Engineer: What surface of the target does this antibody Fv cover?

Analyst: The target is a bacterial DPH-type MB domain-containing protein. The binder covers a helix, the loop after it and a neighbouring strand, a surface mixing glutamates with hydrophobic side chains. Structures and binding outcomes here all come from computation, not measurement.

Engineer: The target sequence is: MNIVYDSDLSDELKPSVEEVIKESITEPCSCGCDEIYVSIQDGNKIDVKCYDCGTSYFELEVEIEEEEIAT

The starting design is: VH: EVQLQESGPGLVQPSQSLSITCTVSGFSLTKNNVHWVRQSPGKGLEWLGVIFSVGLRTYNAAFISRLSISKDNSKSQVFFKMNSLQTNDTAIYFCVRSEKFEKELDYWGQGTLVTVSA VL: DVLMTQTPLSLPVSLGDQASISCRSSQTLRYSYGTYLLEWYLQKPGQSPKLLIYKASNRFSGVPDRFSGSGSGTDFTLKISRVEAADLGVYYCFQSLKFPLTFGGGTKLEIK

This is the structural model for those sequences.
């Protein structure tokens, strides 16, 4: 399985996301594609989907530190 | 030796928030995933979400708008928060372990009953 | 979402009978070659569910060998060769492959 990251996903997050993907996705999509596209929205919502057909496998949440969002 | 124990409020009023703490022993939160599952007469067993050993979370889409799971690895505690409770959220709430790289939910807490009543 | 359908809803037996419970999923539960992420749980009254079978056919630690799981793809079966009083309760199948993870509706094993 090959993982393609959107440019907005920080390098710090990639190892953790890759670990979850390797744990959770072991075979190609039902459409036959073995590539996974990973994107981030709103700074904390990571979508993991098939690169070709766009079917979402799941969405991951990143914890946001309270100091960054509270003030 | 592996144990999970939920501690929750028991009674919650409609529209309020629910907070449950899961205290674990016999395993490390850095090598294990913790899931939340609830059981109600109307809907049976429902999986709510998981916090992975690495700290990322995924939620059941039906609950994603009002559910937050977090943890403190050093305290061996996992925290469950759900907002905007209604009477149909009355259930027994469980925290449940799966080992990193294993998928089965192998050890369950005893559960904590949460009743949502005016 | 993967729908898990159990049959029967209630299974009355006499002690010593063989019992068979069916679980069907709306999608294949194949994780890898030869491996299916289907679990069976027993919940006795007043208790939390207990894991019996994982990966369709593997008995969890401490589970008697009168419990056996089988099946592949979308069709799975739990068998109990000689039902004992300790086996009474509600059995659930569970798929651990795709989020959201989902349970079957349960099968109550009870005395005739």
């Amino acid at each position: 399985m090959n993982i393609v990251y959107d440019s907005d996903l920080s390098d710090e997050l990639k190892p953790s996301v890759e670990e979850v993907i390797k744990e959770s996705i072991t075979e190609p999509c039902s459409c036959g594609c073995d590539e996974i596209y990973v994107s981030i929205q709103d700074g904390n919502k990571i979508d993991v989907k098939c690169y070709d057909c766009g079917t979402s496998y799941f969405e991951l949440e990143v914890e946001i530190e309270e100091e960054e969002i509270a003030t | 030796e592996v144990q999970l124990q939920e501690s929750g409020p028991g009674l919650v009023q409609p529209s309020q928030s629910l907070s449950i703490t899961c205290t674990v022993s016999g395993f490390s939160l850095t090598k294990n995933n913790v899931h939340w599952v609830r059981q109600s007469p109307g809907k049976g067993l429902e999986w709510l979400g998981v916090i992975f050993s690495v700290g990322l979370r995924t939620y059941n889409a039906a609950f994603i708008s009002r559910l937050s799971i977090s943890k403190d690895n050093s305290k061996s505690q996992v925290f469950f928060k759900m907002n905007s409770l209604q009477t149909n959220d009355t259930a027994i709430y469980f925290c449940v372990r799966s080992e990193k790289f294993e998928k089965e939910l192998d050890y369950w807490g005893q559960g904590t009953l949460v009743t949502v009543s005016a | 979402d993967v729908l898990m359908t159990q049959t029967p809803l209630s299974l009355p037996v006499s002690l010593g009978d063989q019992a068979s419970i069916s679980c069907r999923s709306s999608q294949t539960l194949r994780y890898s070659y030869g491996t299916y992420l289907l679990e069976w749980y027993l919940q006795k009254p007043g208790q939390s569910p207990k894991l019996l079978i994982y990966k369709a056919s593997n008995r969890f630690s401490g589970v008697p060998d009168r419990f056996s799981g089988s099946g592949s793809g979308t069709d799975f079966t739990l068998k109990i060769s000689r039902v004992e009083a300790a086996d009474l309760g509600v059995y659930y199948c569970f798929q651990s492959l795709k989020f959201p993870l989902t349970f079957g509706g349960g099968t109550k094993l009870e005395i005739k």

Numbering runs sequentially along each chain. Binder residues are marked heavy or light, and the rest are the target's. Is binding predicted to be more or less favourable with heavy F52M?

Analyst: Far less, and no reliable pose emerges. Heavy F52, in CDR-H2, rests against V20 on the helix. Methionine is hydrophobic too, but a flexible chain probably replaces a broad, rigid ring poorly.

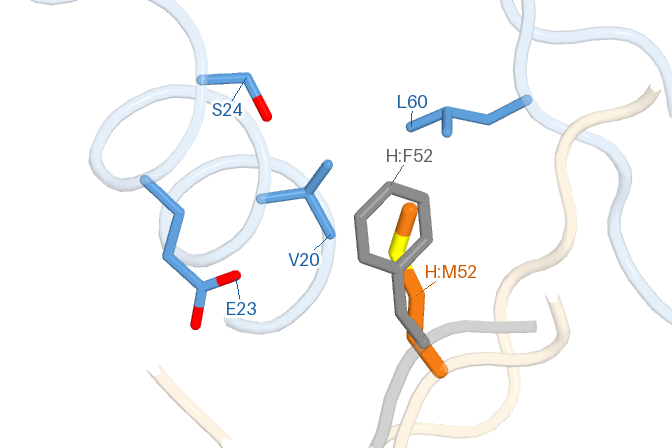
Heavy F52M near V20, E23, S24 and L60, with the old side chain gray, the new one orange and target residues blue. Dashes in these pictures mark polar contacts in a single prediction; the text counts only contacts that most of the models share.

Engineer: True or false: heavy L56N + light F99S should bind about as well as the incumbent.

Analyst: False; it is predicted to bind far worse, with no dependable placement. Heavy L56, in CDR-H2, nestles among S16, V17 and V62, and light F99, in CDR-L3, leans on F58. Both hydrophobic side chains become polar, so either could be responsible.

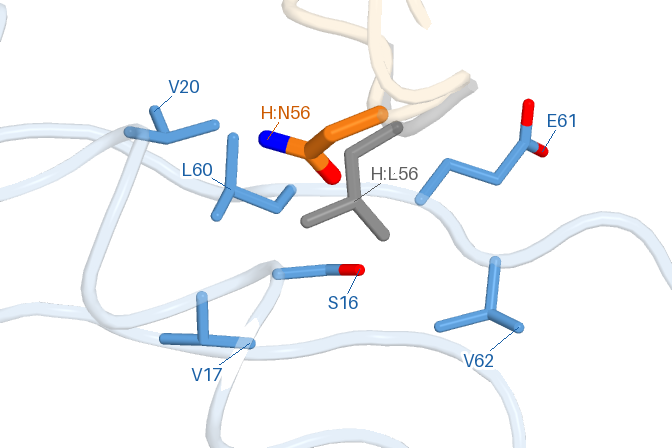
Heavy L56N, overlaid on the earlier design's pose, near V17, V20 and V62.

Engineer: Is predicted binding worse or better with heavy L56W + heavy T58W?

Analyst: Much worse, and the pose is again uncertain. Heavy T58 hydrogen-bonds to the backbone of E59 on the strand. Tryptophan lacks its hydroxyl, and the added bulk at either position may crowd the interface.

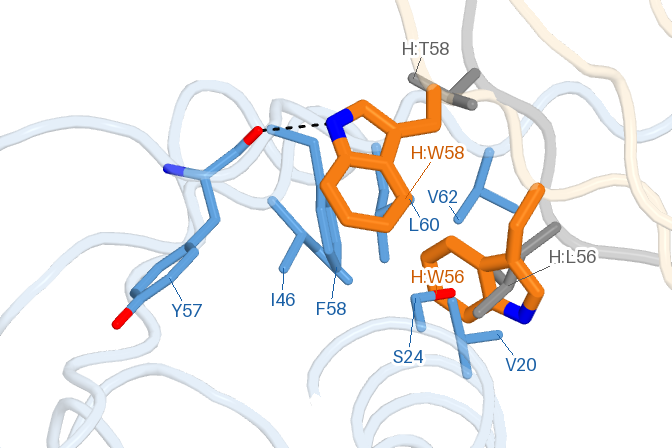
Heavy L56W + heavy T58W near V20, F58, L60 and V62.

Engineer: Is heavy K103R + light Y31F bad news for binding?

Analyst: No, the prediction is good news, and this becomes the incumbent. In CDR-H3, heavy R103 keeps lysine's hydrogen bond to the E23 backbone but lies against S24 instead of E23. In CDR-L1, light F31 keeps its contact and backbone bond with T26, while losing tyrosine's bond to the E23 backbone. Arginine's broader charged group may suit the helix end, but this pair doesn't separate the effects.

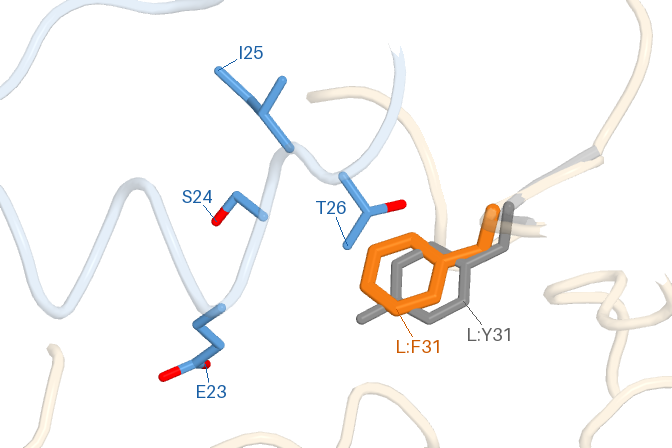
Light Y31F near E23, S24 and T26.

Engineer: What's the binding verdict on light F99Y?

Analyst: Unfavourable, with weaker binding predicted. Either ring meets F58, so the contacts don't explain it. The added hydroxyl may be awkward in hydrophobic surroundings.

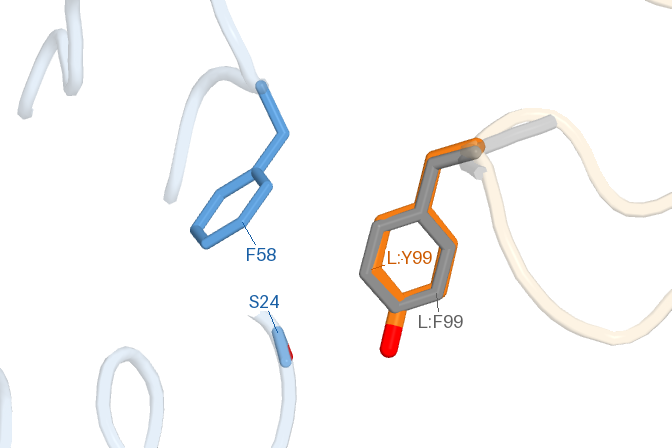
Light F99Y near S24 and F58.

Engineer: What happens to binding with light F31Y + light L97A?

Analyst: It is predicted to deteriorate. Light Y31 holds T26 as phenylalanine does, without regaining the bond to E23. Light 97, in CDR-L3, only grazes S24 before and after. The contacts offer no clear cause, though the leucine might support the surrounding loops.

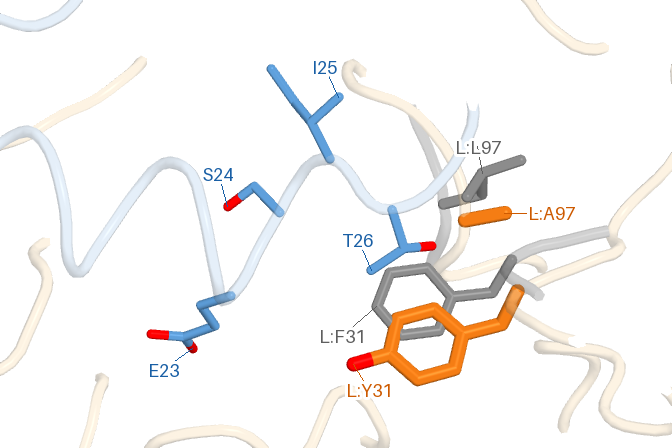
Light F31Y + light L97A near E23, S24 and T26.

Engineer: How does heavy N33H affect the favourability of binding?

Analyst: It is about unaffected in the prediction, so the incumbent stays. This CDR-H1 histidine keeps asparagine's hydrogen bond to E23 and also presses against it. Meanwhile heavy F52 loses contact with E23, heavy F101 with E19, and heavy R103 loses its bond to the E23 backbone. Gain and losses may cancel.

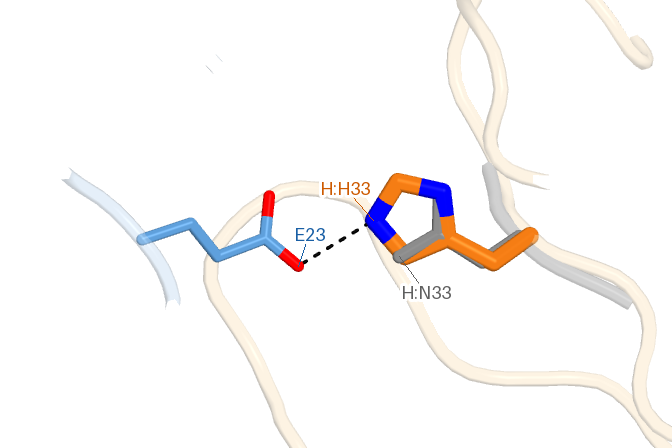
Heavy N33H beside E23.

Engineer: Heavy L56Q + light R30L should match the incumbent. True or false?

Analyst: False; predicted binding is far worse, with no trustworthy pose. Glutamine brings an amide to the valines that heavy L56 covers, and leucine cannot make the salt bridge from light R30, in CDR-L1, to E27. Either could be costly.

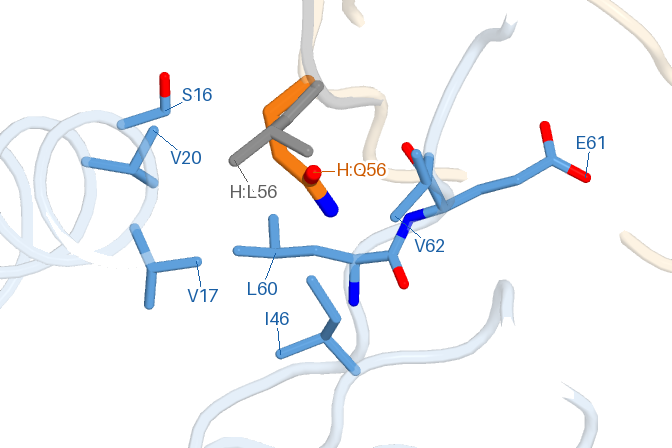
Heavy L56Q, overlaid on the earlier design's pose, near S16, V17 and V62.

Engineer: Worse or better with heavy N33H + heavy K100N?

Analyst: Better, as modelled, and both changes carry forward. Heavy H33 again bonds to and rests on E23, while heavy F52 loses that contact. In CDR-H3, heavy K100 gives up a salt bridge with E19 for an asparagine that just brushes E19 and E23. Since histidine alone makes little difference, heavy K100N appears to supply the gain, at least alongside it. The contacts don't show why; perhaps the shorter side chain fits more easily.

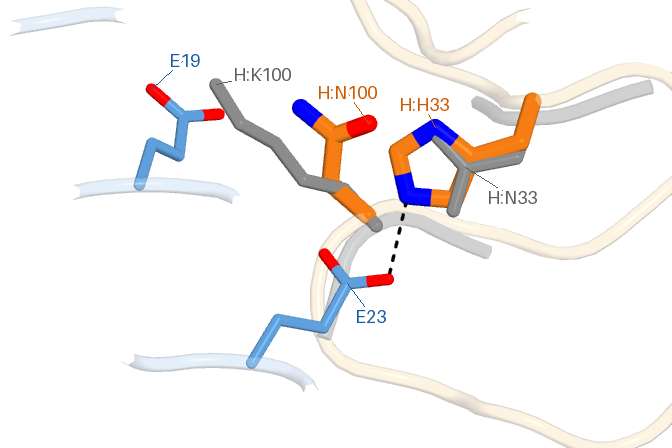
Heavy N33H + heavy K100N near E19 and E23.

Engineer: Does light F31Y, by itself, spell trouble for binding?

Analyst: No, binding is predicted to improve, making this the incumbent. Phenylalanine here lies against E23, S24 and T26. Tyrosine keeps the hold on T26 and restores the hydrogen bond to the E23 backbone, while heavy R103 gains contact with E23. The hydroxyl seems useful when it finds that partner, which it doesn't in the design with light L97A. It also suggests that heavy K103R drives the earlier gain, though the background differs.

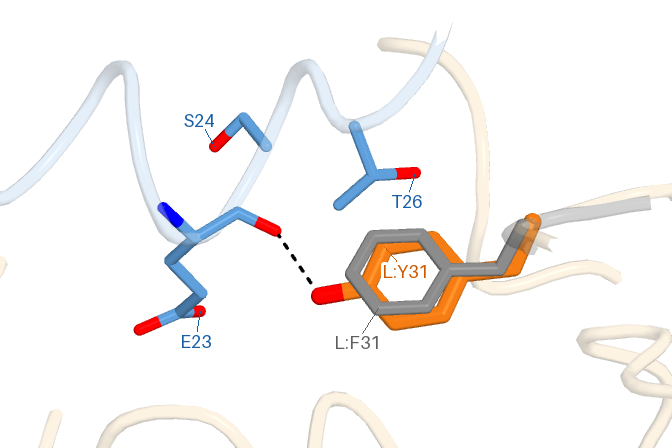
Light F31Y near E23, S24 and T26.

Engineer: What's the verdict on heavy L56N + light S32E?

Analyst: Strongly unfavourable in the prediction, and the pose is unresolved. Asparagine again replaces the leucine against V17 and V62. Light S32, in CDR-L1, only skims T26 and E27, and a glutamate there could be repelled by E27.

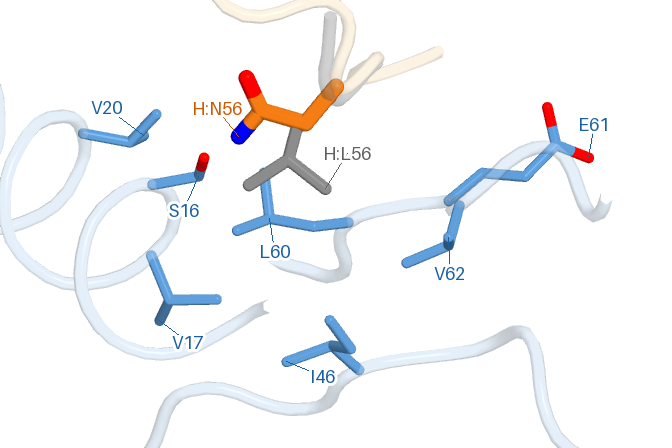
Heavy L56N, overlaid on the earlier design's pose, near V17, V20 and V62.

Engineer: What happens when the binder carries heavy F52M + heavy V54T?

Analyst: Modelled binding weakens. Heavy F52 now spans V20 and L60, whereas methionine reaches only V20. Heavy V54, also in CDR-H2, touches S16 and E19, but threonine keeps only S16. Heavy R57 loses its salt bridge with E63 too. The result fits the setback with heavy F52M alone, though threonine's share is unknown.

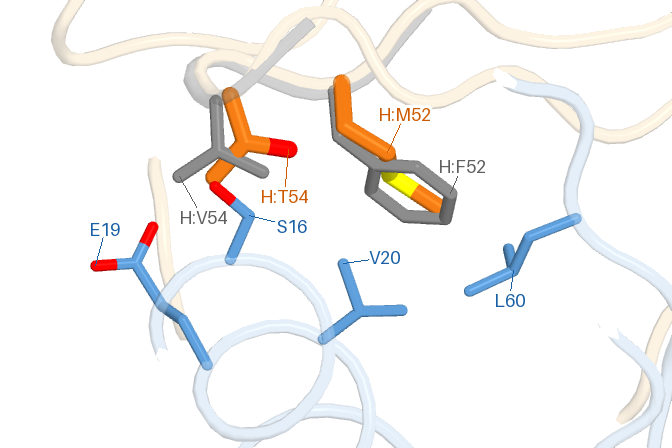
Heavy F52M + heavy V54T near S16, E19, V20 and L60.

Engineer: Does binding become more or less favourable with heavy L56N + light Y31L?

Analyst: Far less, by prediction, with no convincing pose. Heavy 56 again turns polar, and light 31 loses the ring against T26 and the hydroxyl that reaches E23. Every design replacing heavy L56 fares badly, which suggests it is an anchor, although it is never changed alone.

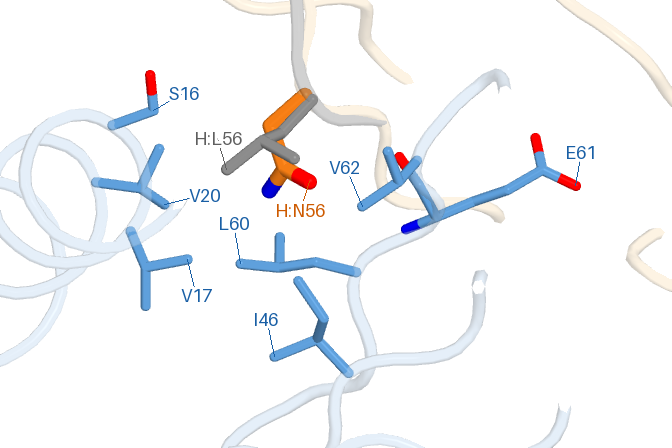
Heavy L56N, overlaid on the earlier design's pose, near S16, V17 and V62.

Engineer: True or false: heavy R103L + light R30K should bind about as well as the incumbent.

Analyst: False; it is expected to bind far worse. Heavy R103 now forms a salt bridge with E23 and a hydrogen bond with S24, while leucine scarcely reaches E23. Light K30 stays positive but loses the salt bridge with E27. Heavy F52 also loses L60, heavy F101 loses K22, and light Y31 loses its bond to E23. Both arginines plausibly matter, in unknown proportions.

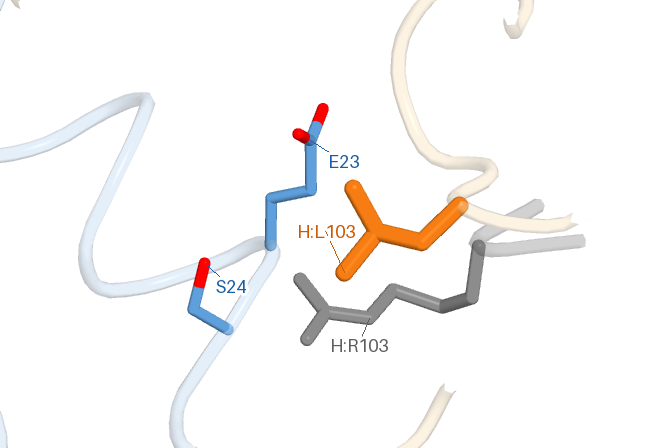
Heavy R103L near E23 and S24.

Engineer: Is binding worse or better with heavy V54N?

Analyst: Neither; it is predicted to be about unchanged, so the incumbent stands. Where valine simply touches S16 and E19, asparagine hydrogen-bonds to E19 and the S16 backbone. Heavy F52 loses contact with L60, which may offset those bonds.

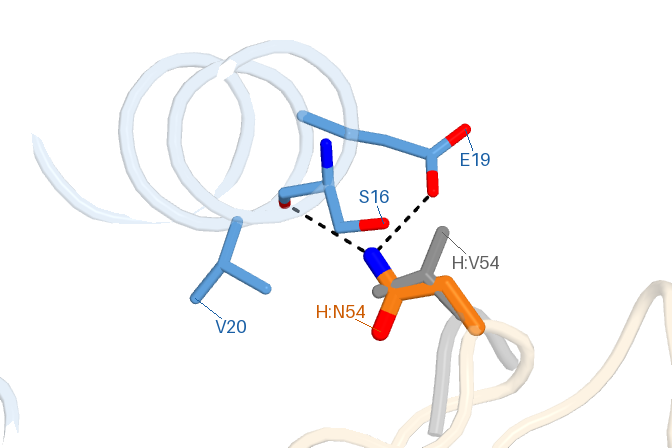
Heavy V54N near S16, E19 and V20.

Engineer: Which design is best overall?

Analyst: The one carrying heavy N33H + heavy K100N + heavy K103R, with the light chain back at its starting sequence. It is predicted to bind far better than the start, with a confidently modelled interface.

Its sequence is: VH: EVQLQESGPGLVQPSQSLSITCTVSGFSLTKNHVHWVRQSPGKGLEWLGVIFSVGLRTYNAAFISRLSISKDNSKSQVFFKMNSLQTNDTAIYFCVRSENFERELDYWGQGTLVTVSA VL: DVLMTQTPLSLPVSLGDQASISCRSSQTLRYSYGTYLLEWYLQKPGQSPKLLIYKASNRFSGVPDRFSGSGSGTDFTLKISRVEAADLGVYYCFQSLKFPLTFGGGTKLEIK

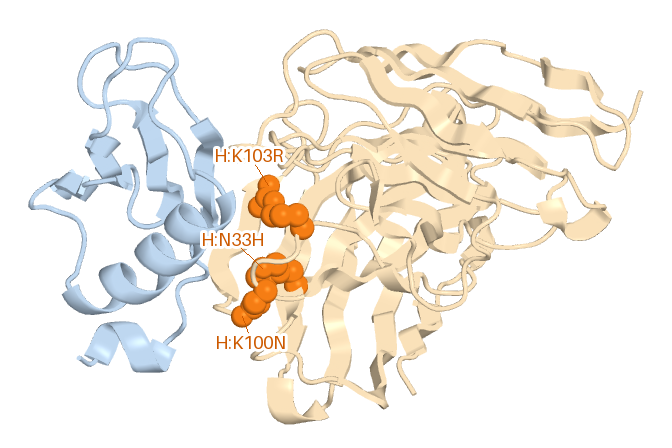
The final complex, with the target pale blue, the binder pale orange and side chains that differ from the start as orange spheres.

Engineer: What does this target want from a binder?

Analyst: The predictions favour hydrophobic cover between helix and strand: phenylalanine at heavy 52 over V20 and L60, leucine at heavy 56 against V17 and V62, and phenylalanine at light 99 on F58. Heavy R57, T58 and Y59 hold the strand's edge through polar contacts, though none is tested alone.

Around E23, they favour arginine at heavy 103, tyrosine at light 31 and histidine at heavy 33, the last paired with asparagine at heavy 100, which hydrogen-bonds to E19 in the final model. Heavy F101 lies along the helix, and light R30 pairs with E27. Heavy 54 accepts valine or asparagine.

They argue against methionine at heavy 52, tyrosine at light 99 and, less directly, polar or bulky replacements at heavy 56 or replacing heavy R103 and light R30 together. Nor does every glutamate need a positive partner, as E19 suggests.